# Mutating a nanobody against a STAS/SEC14 domain-containing protein

The target is a STAS/SEC14 domain-containing protein from Flavobacteriaceae: MSKKVDLEFGSVEFYDSFAVGVINEGVDLKSCENKYLLNTFENEYKNKPFGFISNRIHSYSVDPTVYKETSELKNLVAIAVVMSNPVQRLSVEIEKLFFDKPFEYFMDLEEAKNWIKTRVQ

The starting binder is a nanobody, numbered sequentially along its chain: QVQLQESGGGLVQAGGSLRLSCAASGTISSTDFMGWYRQAPGKEREFVATINGGDSTQYADSVKGRFTISRDNAKNTVYLQMNSLKPEDTAVYYCAVFRFLGGNRFYWGQGTQVTVSS

Predicted complex (target, then binder):
């Protein structure tokens, strides 16, 4: 069972133990956008452990340094990135360096969901 | 649209030092990272170090404590100070600018050879 929340810059679908985010085409995701996203997570999950899946079906920019802020959210235990193109690996590997918890990338959304579930147990 | 020019490579004895420079021309935004990758013969290009507009730095584990990345924003130039060089650091070092737009947006320099003799 899932709940979907629309934001100005994308959408988030909340499952019991993980959220799936899709950021809109052309967005520049910086600290302000990230803080809003984290607040949305806090409202939904409170103190319950959860994981986040970034489903990259649109082209947008992200400042990887926002992941240091993201790491401060104690009950966010893991991030998975679902890439739409395998050439994204070099850039997603840079993002991984900024997150202090499990962070992995996948080409398939269902594989990412399965991996996230193993992290939140 | 971004052009990169590396300099400072060469031959050095193990334990020695080199300083690489990379001058960028064109538009660099605050979401861009400047950095260094390297490629040894027969291997894939690998990450070395990166720095963003806010001076946040990251390093590959193999170079932490030996290499230091820095930048001069007024000159659009990034530097890599390489100390305590080892033969395994031998590679072509490439300057890069990274843009994250949900795809691979890399701008590469031509590379500069670093050779560390034992």
């Amino acid at each position: 069972m899932s709940k979907k929340v629309d934001l100005e810059f994308g959408s988030v679908e909340f499952y019991d133990s993980f959220a799936v985010g899709v950021i809109n085409e052309g967005v520049d995701l910086k600290s302000c956008e990230n803080k809003y996203l984290l607040n949305t997570f806090e409202n939904e999950y409170k103190n319950k452990p959860f994981g986040f899946i970034s489903n990259r079906i649109h082209s947008y920019s992200v400042d990887p340094t926002v992941y240091k802020e993201t790491s401060e959210l104690k009950n966010l235990v893991a991030i998975a990135v679902v890439m739409s193109n395998p050439v994204q690996r070099l850039s997603v590997e840079i993002e991984k360096l900024f997150f202090d918890k499990p962070f992995e990338y996948f080409m398939d959304l269902e594989e990412a969901k399965n991996w996230i579930k193993t992290r939140v147990q | 649209q971004v052009q990169l020019q590396e300099s400072g490579g060469g031959l050095v004895q193990a334990g020695g030092s080199l300083r690489l420079s990379c001058a960028a021309s064109g538009t660099i935004s605050s979401t861009d990272f400047m950095g260094w990758y390297r490629q040894a013969p027969g291997k894939e290009r690998e990450f070395v170090a990166t720095i963003n507009g806010g001076d946040s730095t990251q390093y590959a584990d193999s170079v932490k404590g030996r290499f230091t990345i820095s930048r001069d924003n007024a000159k659009n130039t990034v530097y890599l100070q390489m100390n305590s060089l080892k033969p395994e650091d031998t590679a072509v070092y490439y300057c890069a600018v990274f843009r994250f737009l949900g795809g691979n947006r890399f701008y590469w320099g031509q590379g500069t050879q670093v050779t560390v003799s034992s």

All structures and changes in binding described here are computed predictions, not experimental observations.

Variant 1. The binder receives F33N+N104G. F33, in CDR1, packs against target P64 and F98, while N104, in CDR3, has no lasting contact. Predicted affinity is about the same, and the starting design remains the running best. N33 has no stable partner, and G104 only grazes target V87 and Q88. The ring at 33 may be dispensable, although the two mutations could offset each other.

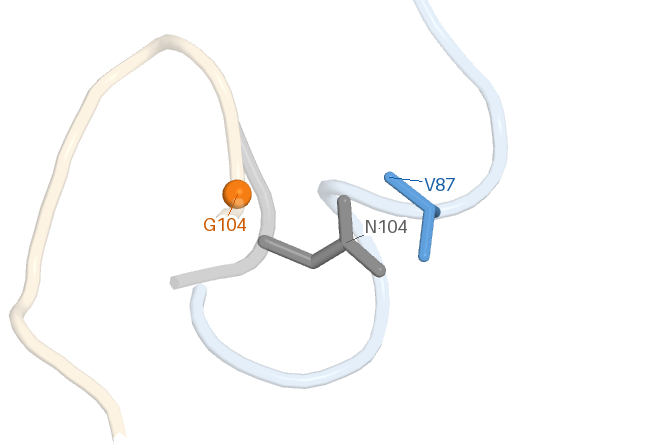
N104G beside target V87, with the old side chain in gray, the new one in orange and target residues in blue. In every panel, a dashed line is a polar contact in that particular model; the discussion ignores those that don't recur across predictions.

Variant 2. F100K replaces a CDR3 ring that lies against target V62, P64, I94 and E95. The variant is predicted to bind more weakly. No reliable pose emerges. Lysine might have paired with target E95, but a flexible, charged chain is probably a poor cover for the nonpolar residues beside it.

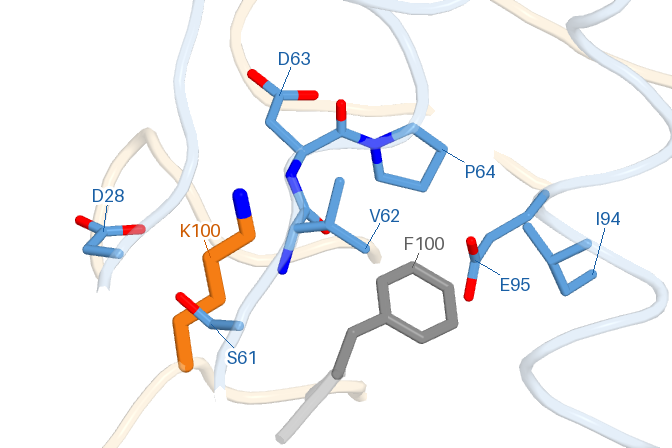
F100K laid onto the earlier pose, near target V62, P64, I94 and E95.

Variant 3. F100W+N104M enlarges the same ring, over target V62 and P64, and puts a nonpolar chain in place of the unengaged N104. The pair comes out behind in the prediction. The complex cannot be modelled with confidence, so contacts offer no explanation, and either mutation could be responsible.

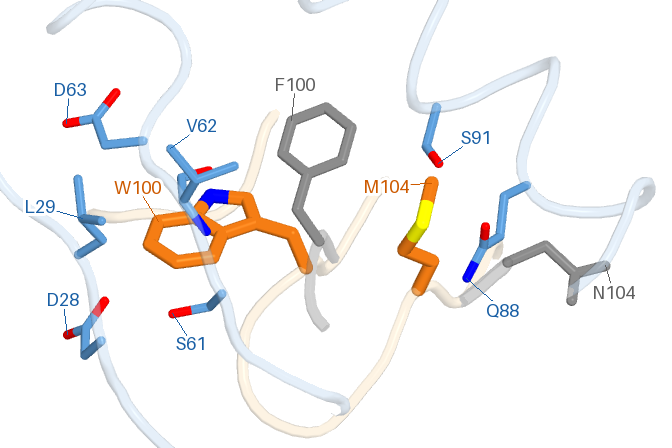
F100W+N104M laid onto the earlier pose, near target S61, V62, D63 and S91.

Variant 4. N52D+G103D alters two marginal contacts: N52 in CDR2 brushes target T65, and G103 in CDR3 brushes target Q88 and S91. This is expected to be a weaker binder. Its placement is uncertain. Two added negative charges may suit poorly a surface that already carries target D63 and E95, and losing glycine may also restrict the loop.

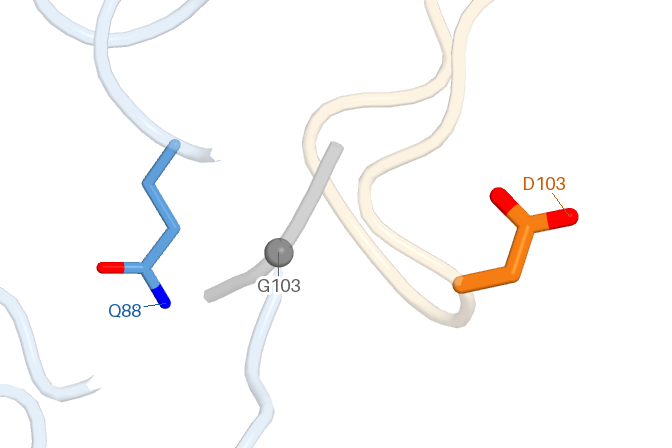
G103D laid onto the earlier pose, beside target Q88.

Variant 5. F100I+G102V brings two branched side chains into CDR3. F100 covers the patch around target V62 and P64, and the G102 backbone forms a hydrogen bond with target Q88. Predicted affinity is lower, and no dependable pose is found. Isoleucine lacks the flat face of a ring, and valine cannot adopt all the backbone angles open to glycine; either could matter.

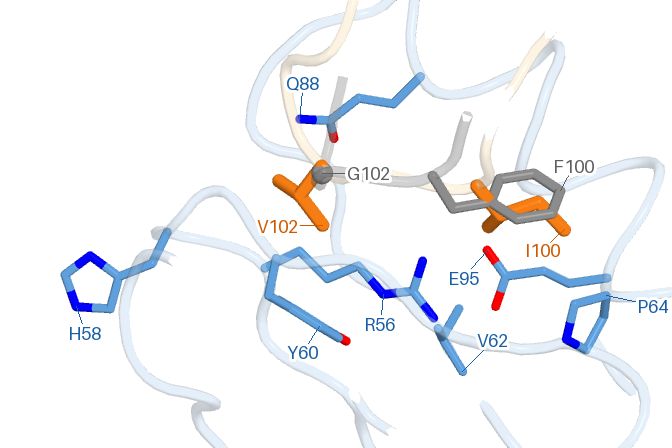
F100I+G102V with target Y60, V62, P64, Q88 and E95.

Variant 6. F100L alone changes the residue resting on target V62, P64, I94 and E95. It is predicted to impair binding. The binder again has no well-defined position. Because leucine is also hydrophobic, the result suggests that this site needs size or aromatic shape as well as nonpolar character.

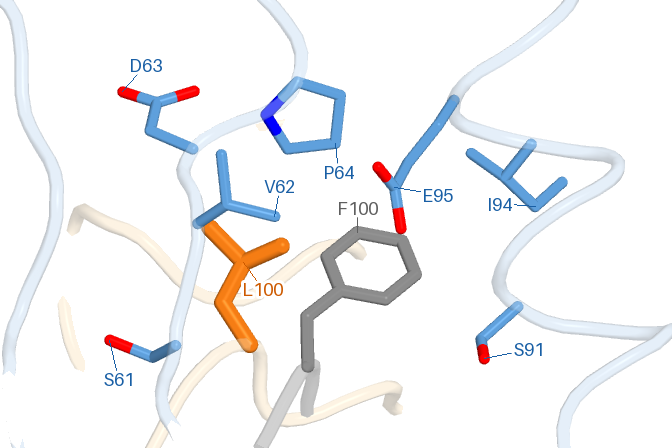
F100L laid onto the earlier pose, near target V62, P64, I94 and E95.

Variant 7. S30P places proline in CDR1, where S30 makes no persistent contact with the target. The prediction is essentially unchanged, and the mutation is not kept. P30 also stays clear of the interface, so any stiffening of this part of the loop seems to matter little.

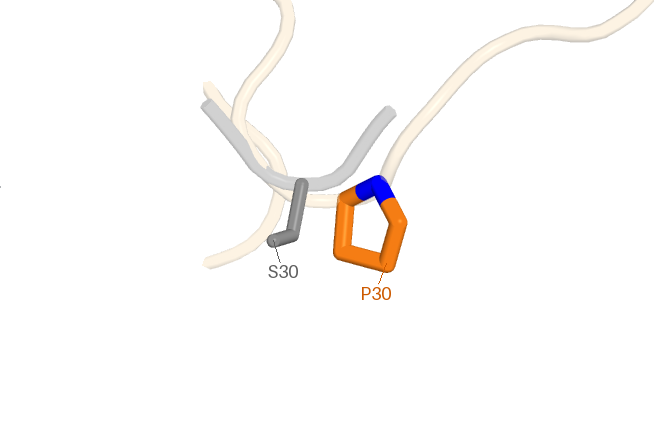
S30P with the old binder laid onto the new pose and no target residue close enough to draw.

Variant 8. F33M exchanges the ring against target P64 and F98 for a flexible nonpolar chain. The variant comes out level in the prediction and is not carried forward. M33 meets target I94 and F98, and the pose shifts. Binder F100 trades target I94 for D63, binder F106 picks up I94, and binder N104 bonds to the backbone of target V62, while binder Q58 leaves target F98. These gains and losses appear to balance.

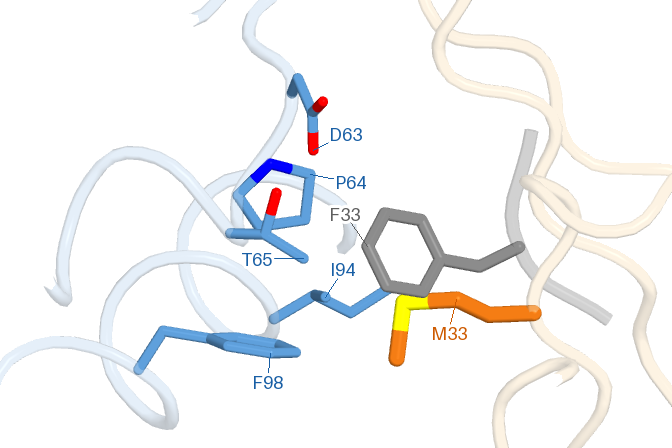
F33M with target P64, T65, I94 and F98.

Variant 9. F100N puts a small amide where the ring touches target V62, P64, I94 and E95. A weaker binder is expected. No convincing pose is obtained. As with lysine and leucine, the likely cost is the loss of a broad surface over the patch, here with a polar group that would need hydrogen-bond partners.

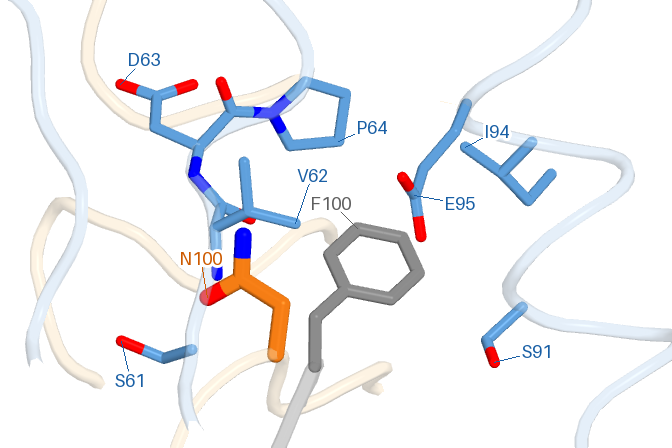
F100N laid onto the earlier pose, near target V62, P64, I94 and E95.

Variant 10. S56I changes a CDR2 serine that only skims target K68 and F98. The variant is predicted to bind more tightly and becomes the running best. I56 packs against target T65 and F98, and binder Q58 gains a hydrogen bond to the backbone of target L97, although binder F100 loses target I94. The larger nonpolar side chain probably fills space that serine leaves open beside the target's ring.

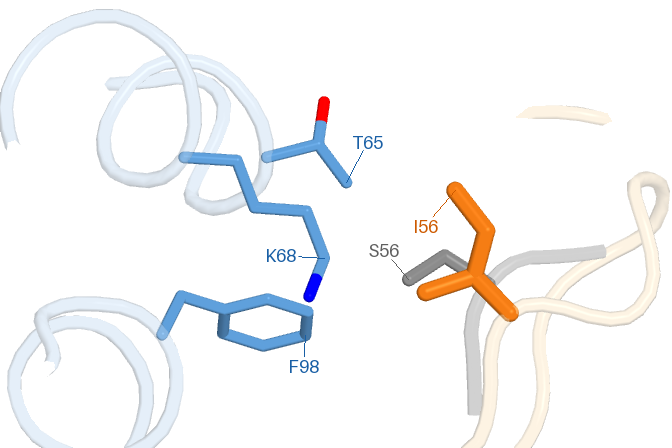
S56I with target T65, K68 and F98.

Variant 11. F100I+N104Q is made on the S56I design. Here F100 lies on target V62, D63 and P64, with its backbone bonded to target S61, and N104 both touches and hydrogen-bonds to target S91. Predicted affinity is much lower. The pose is unresolved. Removing the ring is a plausible cause, and the longer glutamine may also misplace the amide that serves target S91.

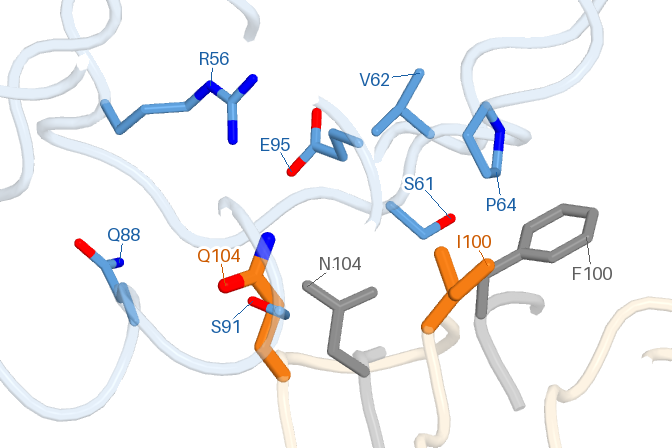
F100I+N104Q with target S61, V62, P64 and S91.

Variant 12. F33P+N104S replaces the ring on target P64 and F98 and shortens the side chain bonded to target S91. The variant comes out far behind in the prediction. With no trustworthy pose, the cause remains open. Since methionine is tolerated at 33 in the starting design, proline's backbone constraint is a likelier problem than ring loss alone, and serine may be too short to reach its partner.

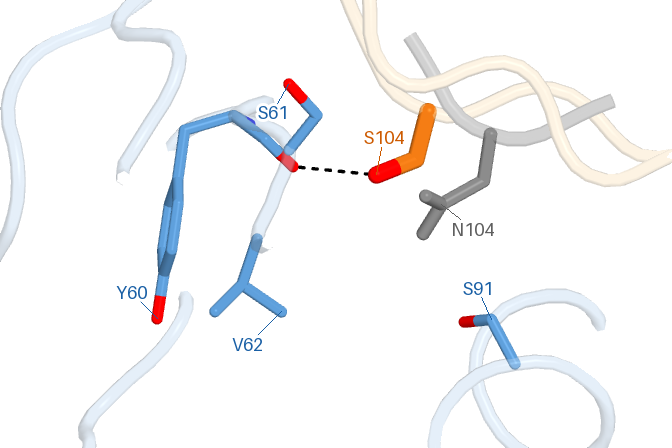
N104S with target Y60, S61, V62 and S91.

Variant 13. Q58L+F106T acts on two regions. Q58, in CDR2, contacts target L97 and F98 and bonds to the L97 backbone; F106, in CDR3, rests on target L90 and S91. The combination is predicted to bind more weakly. L58 keeps the packing but cannot make the side-chain hydrogen bond, and T106 has no stable contact. Both losses plausibly contribute.

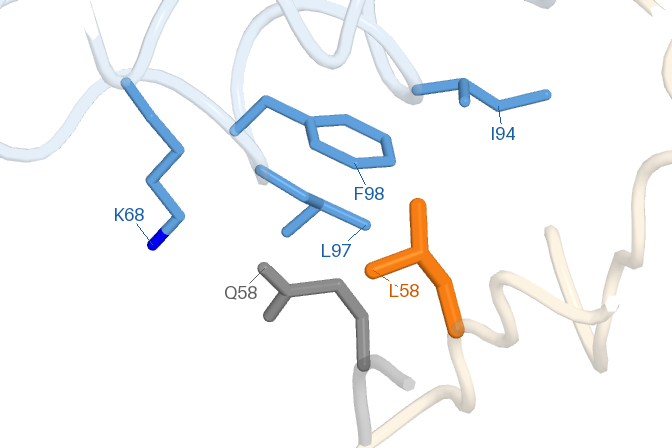
Q58L with target K68, I94, L97 and F98.

Variant 14. F33D+F100Y introduces an acid at the position facing target P64 and F98, and adds a hydroxyl to the ring over target V62, D63 and P64. It is expected to be a much weaker binder. No pose can be assigned with confidence. Aspartate would be costly to bury against nonpolar residues, especially near target D63, but the tyrosine may share the blame.

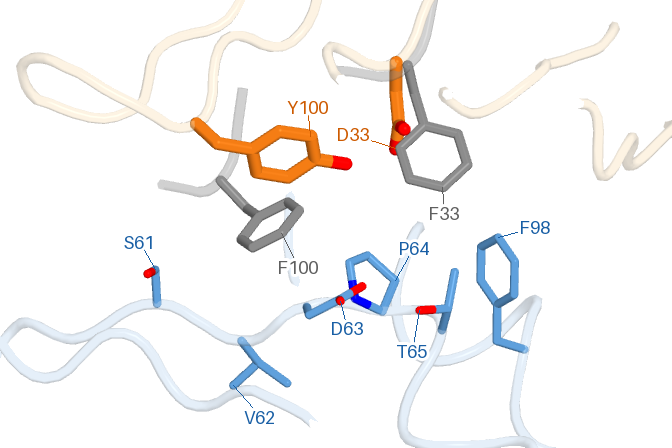
F33D+F100Y laid onto the earlier pose, near target D63, P64, T65 and F98.

Variant 15. Q58Y+F100W enlarges two contact residues: Q58, against target L97 and F98, and F100, against target V62, D63 and P64. Predicted affinity is much higher, and both mutations join S56I in the running best. Y58 packs on the same two residues, without the hydrogen bond to the L97 backbone. W100 keeps the old contacts, including the backbone bond to target S61, and extends to target K30. Binder I56 loses its packing on target T65 and F98.

Broader aromatic surfaces probably cover both patches more fully, but neither mutation is isolated. The contrast with variant 3 suggests that tryptophan's value depends on the rest of the binder, which here retains N104 and carries I56 and Y58.

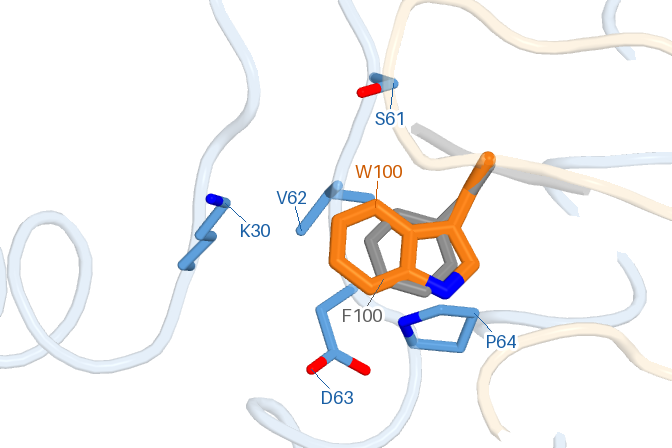
F100W with target K30, S61, V62, D63 and P64.

Variant 16. R99F+W100Y changes adjacent CDR3 residues. R99 has no lasting target contact, whereas W100 spans target K30 and V62 to P64. The pair is predicted to impair binding severely. F99 finds no partner. Y100 holds target S61 to P64 but not K30, and binder N104 loses its hydrogen bond to target S91. The smaller ring may reach too little of the surface, or the change at 99 may disturb the loop.

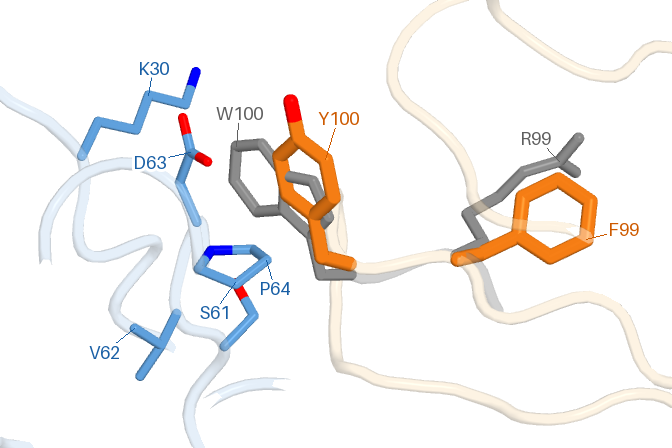
R99F+W100Y with target K30, S61, V62, D63 and P64.

Variant 17. Y58F+G103D removes the hydroxyl from the ring on target L97 and F98, and replaces a glycine that now grazes target D28 and S61. The variant comes out behind in the prediction. F58 keeps the same partners, and binder I56 regains target F98. D103 has no stable contact, however, and two hydrogen bonds disappear: binder G102 to target D28, and binder N104 to target S91. This points toward the aspartate, which may distort CDR3 or repel target D28, although a role for the hydroxyl is not excluded.

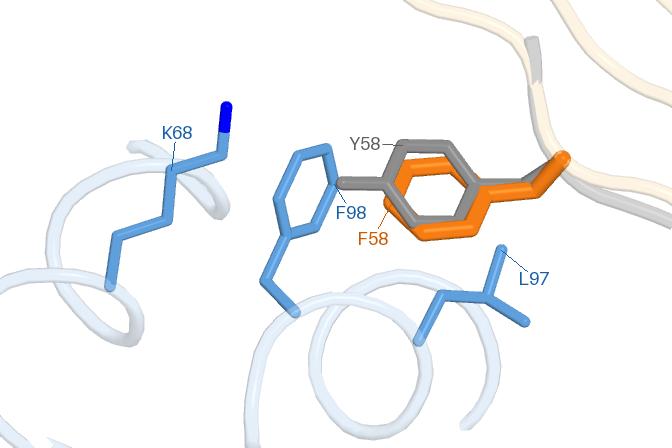
Y58F with target K68, L97 and F98.

Variant 18. T31N+L101P alters T31, which is unengaged in CDR1, and L101, which lies against target D28. Predicted affinity hardly changes, and the running best stands. N31 stays off the target, and P101 only brushes target D28 and S61. Binder W100 now packs on D28 and may make up for the lost leucine contact.

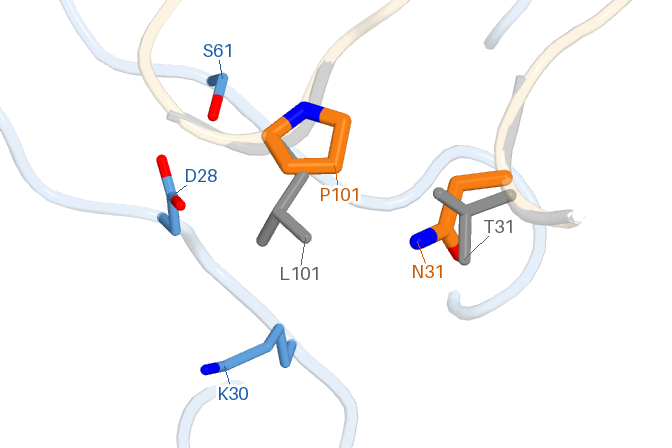
T31N+L101P with target D28, K30 and S61.

Variant 19. Y58W+W100V enlarges the ring on target L97 and F98 and shrinks the residue spanning target K30 and V62 to P64. The variant is predicted to bind far more weakly. W58 gains no new partners. V100 retains only target D63 and P64 and loses the backbone bond to target S61, while binder N104 switches from target S91 to the backbone of target V62. Reduced coverage at 100 is the likeliest cause, though W58 is not tested alone.

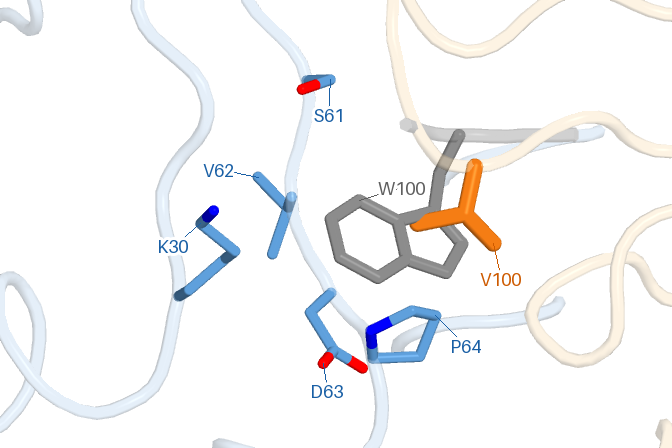
W100V with target K30, S61, V62, D63 and P64.

The best design overall is variant 15, which carries S56I+Q58Y+F100W. It has a confidently modelled interface and is predicted to bind much more tightly than the starting nanobody.

Its sequence is: QVQLQESGGGLVQAGGSLRLSCAASGTISSTDFMGWYRQAPGKEREFVATINGGDITYYADSVKGRFTISRDNAKNTVYLQMNSLKPEDTAVYYCAVFRWLGGNRFYWGQGTQVTVSS

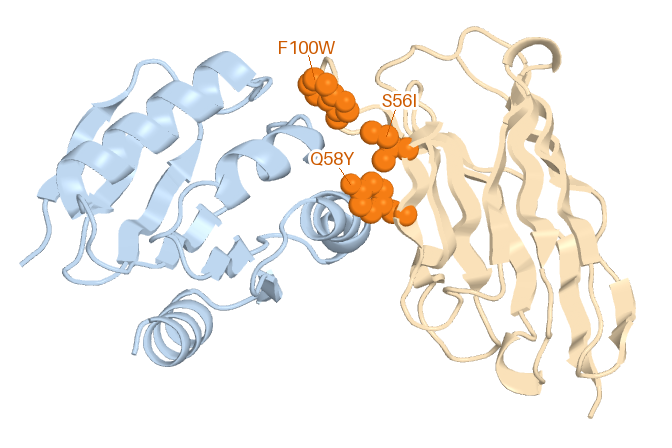
The final complex, with the target in pale blue, the binder in pale orange and the side chains that differ from the start as orange spheres.

The predictions favor a large aromatic side chain at binder position 100, covering target V62 to P64. Tryptophan, in the company of I56, Y58 and N104, also reaches target K30 while its backbone bonds to target S61. Around it they favor a CDR3 that keeps its hydrogen bonds, from the G102 backbone to target D28 and from the N104 amide to target S91, with glycine left at 103.

The target's helical face is best met with nonpolar and aromatic side chains. Binder Y58 and F47 cover target L97, and binder Y58 and F33 meet target F98. Binder F98 and F106 lie on target S91 and I94, while binder Y37, F106 and W108 surround target L90. Binder E44 forms a salt bridge with target R89, which also bonds to the backbone of binder R45. Of these positions, only 33, 58 and 106 are varied. Isoleucine is favored over serine at 56, although its direct packing does not persist in the final model.

Binder positions 30, 31 and 101 appear tolerant of the mutations tried, as does 33 of methionine or asparagine. The clearest thing to avoid is a non-aromatic residue at 100. On the less certain evidence of paired mutations, the predictions also disfavor tyrosine at 100, aspartate at 33, 52 or 103, proline at 33, valine at 102, a small side chain at 106, and replacing N104 once it engages target S91.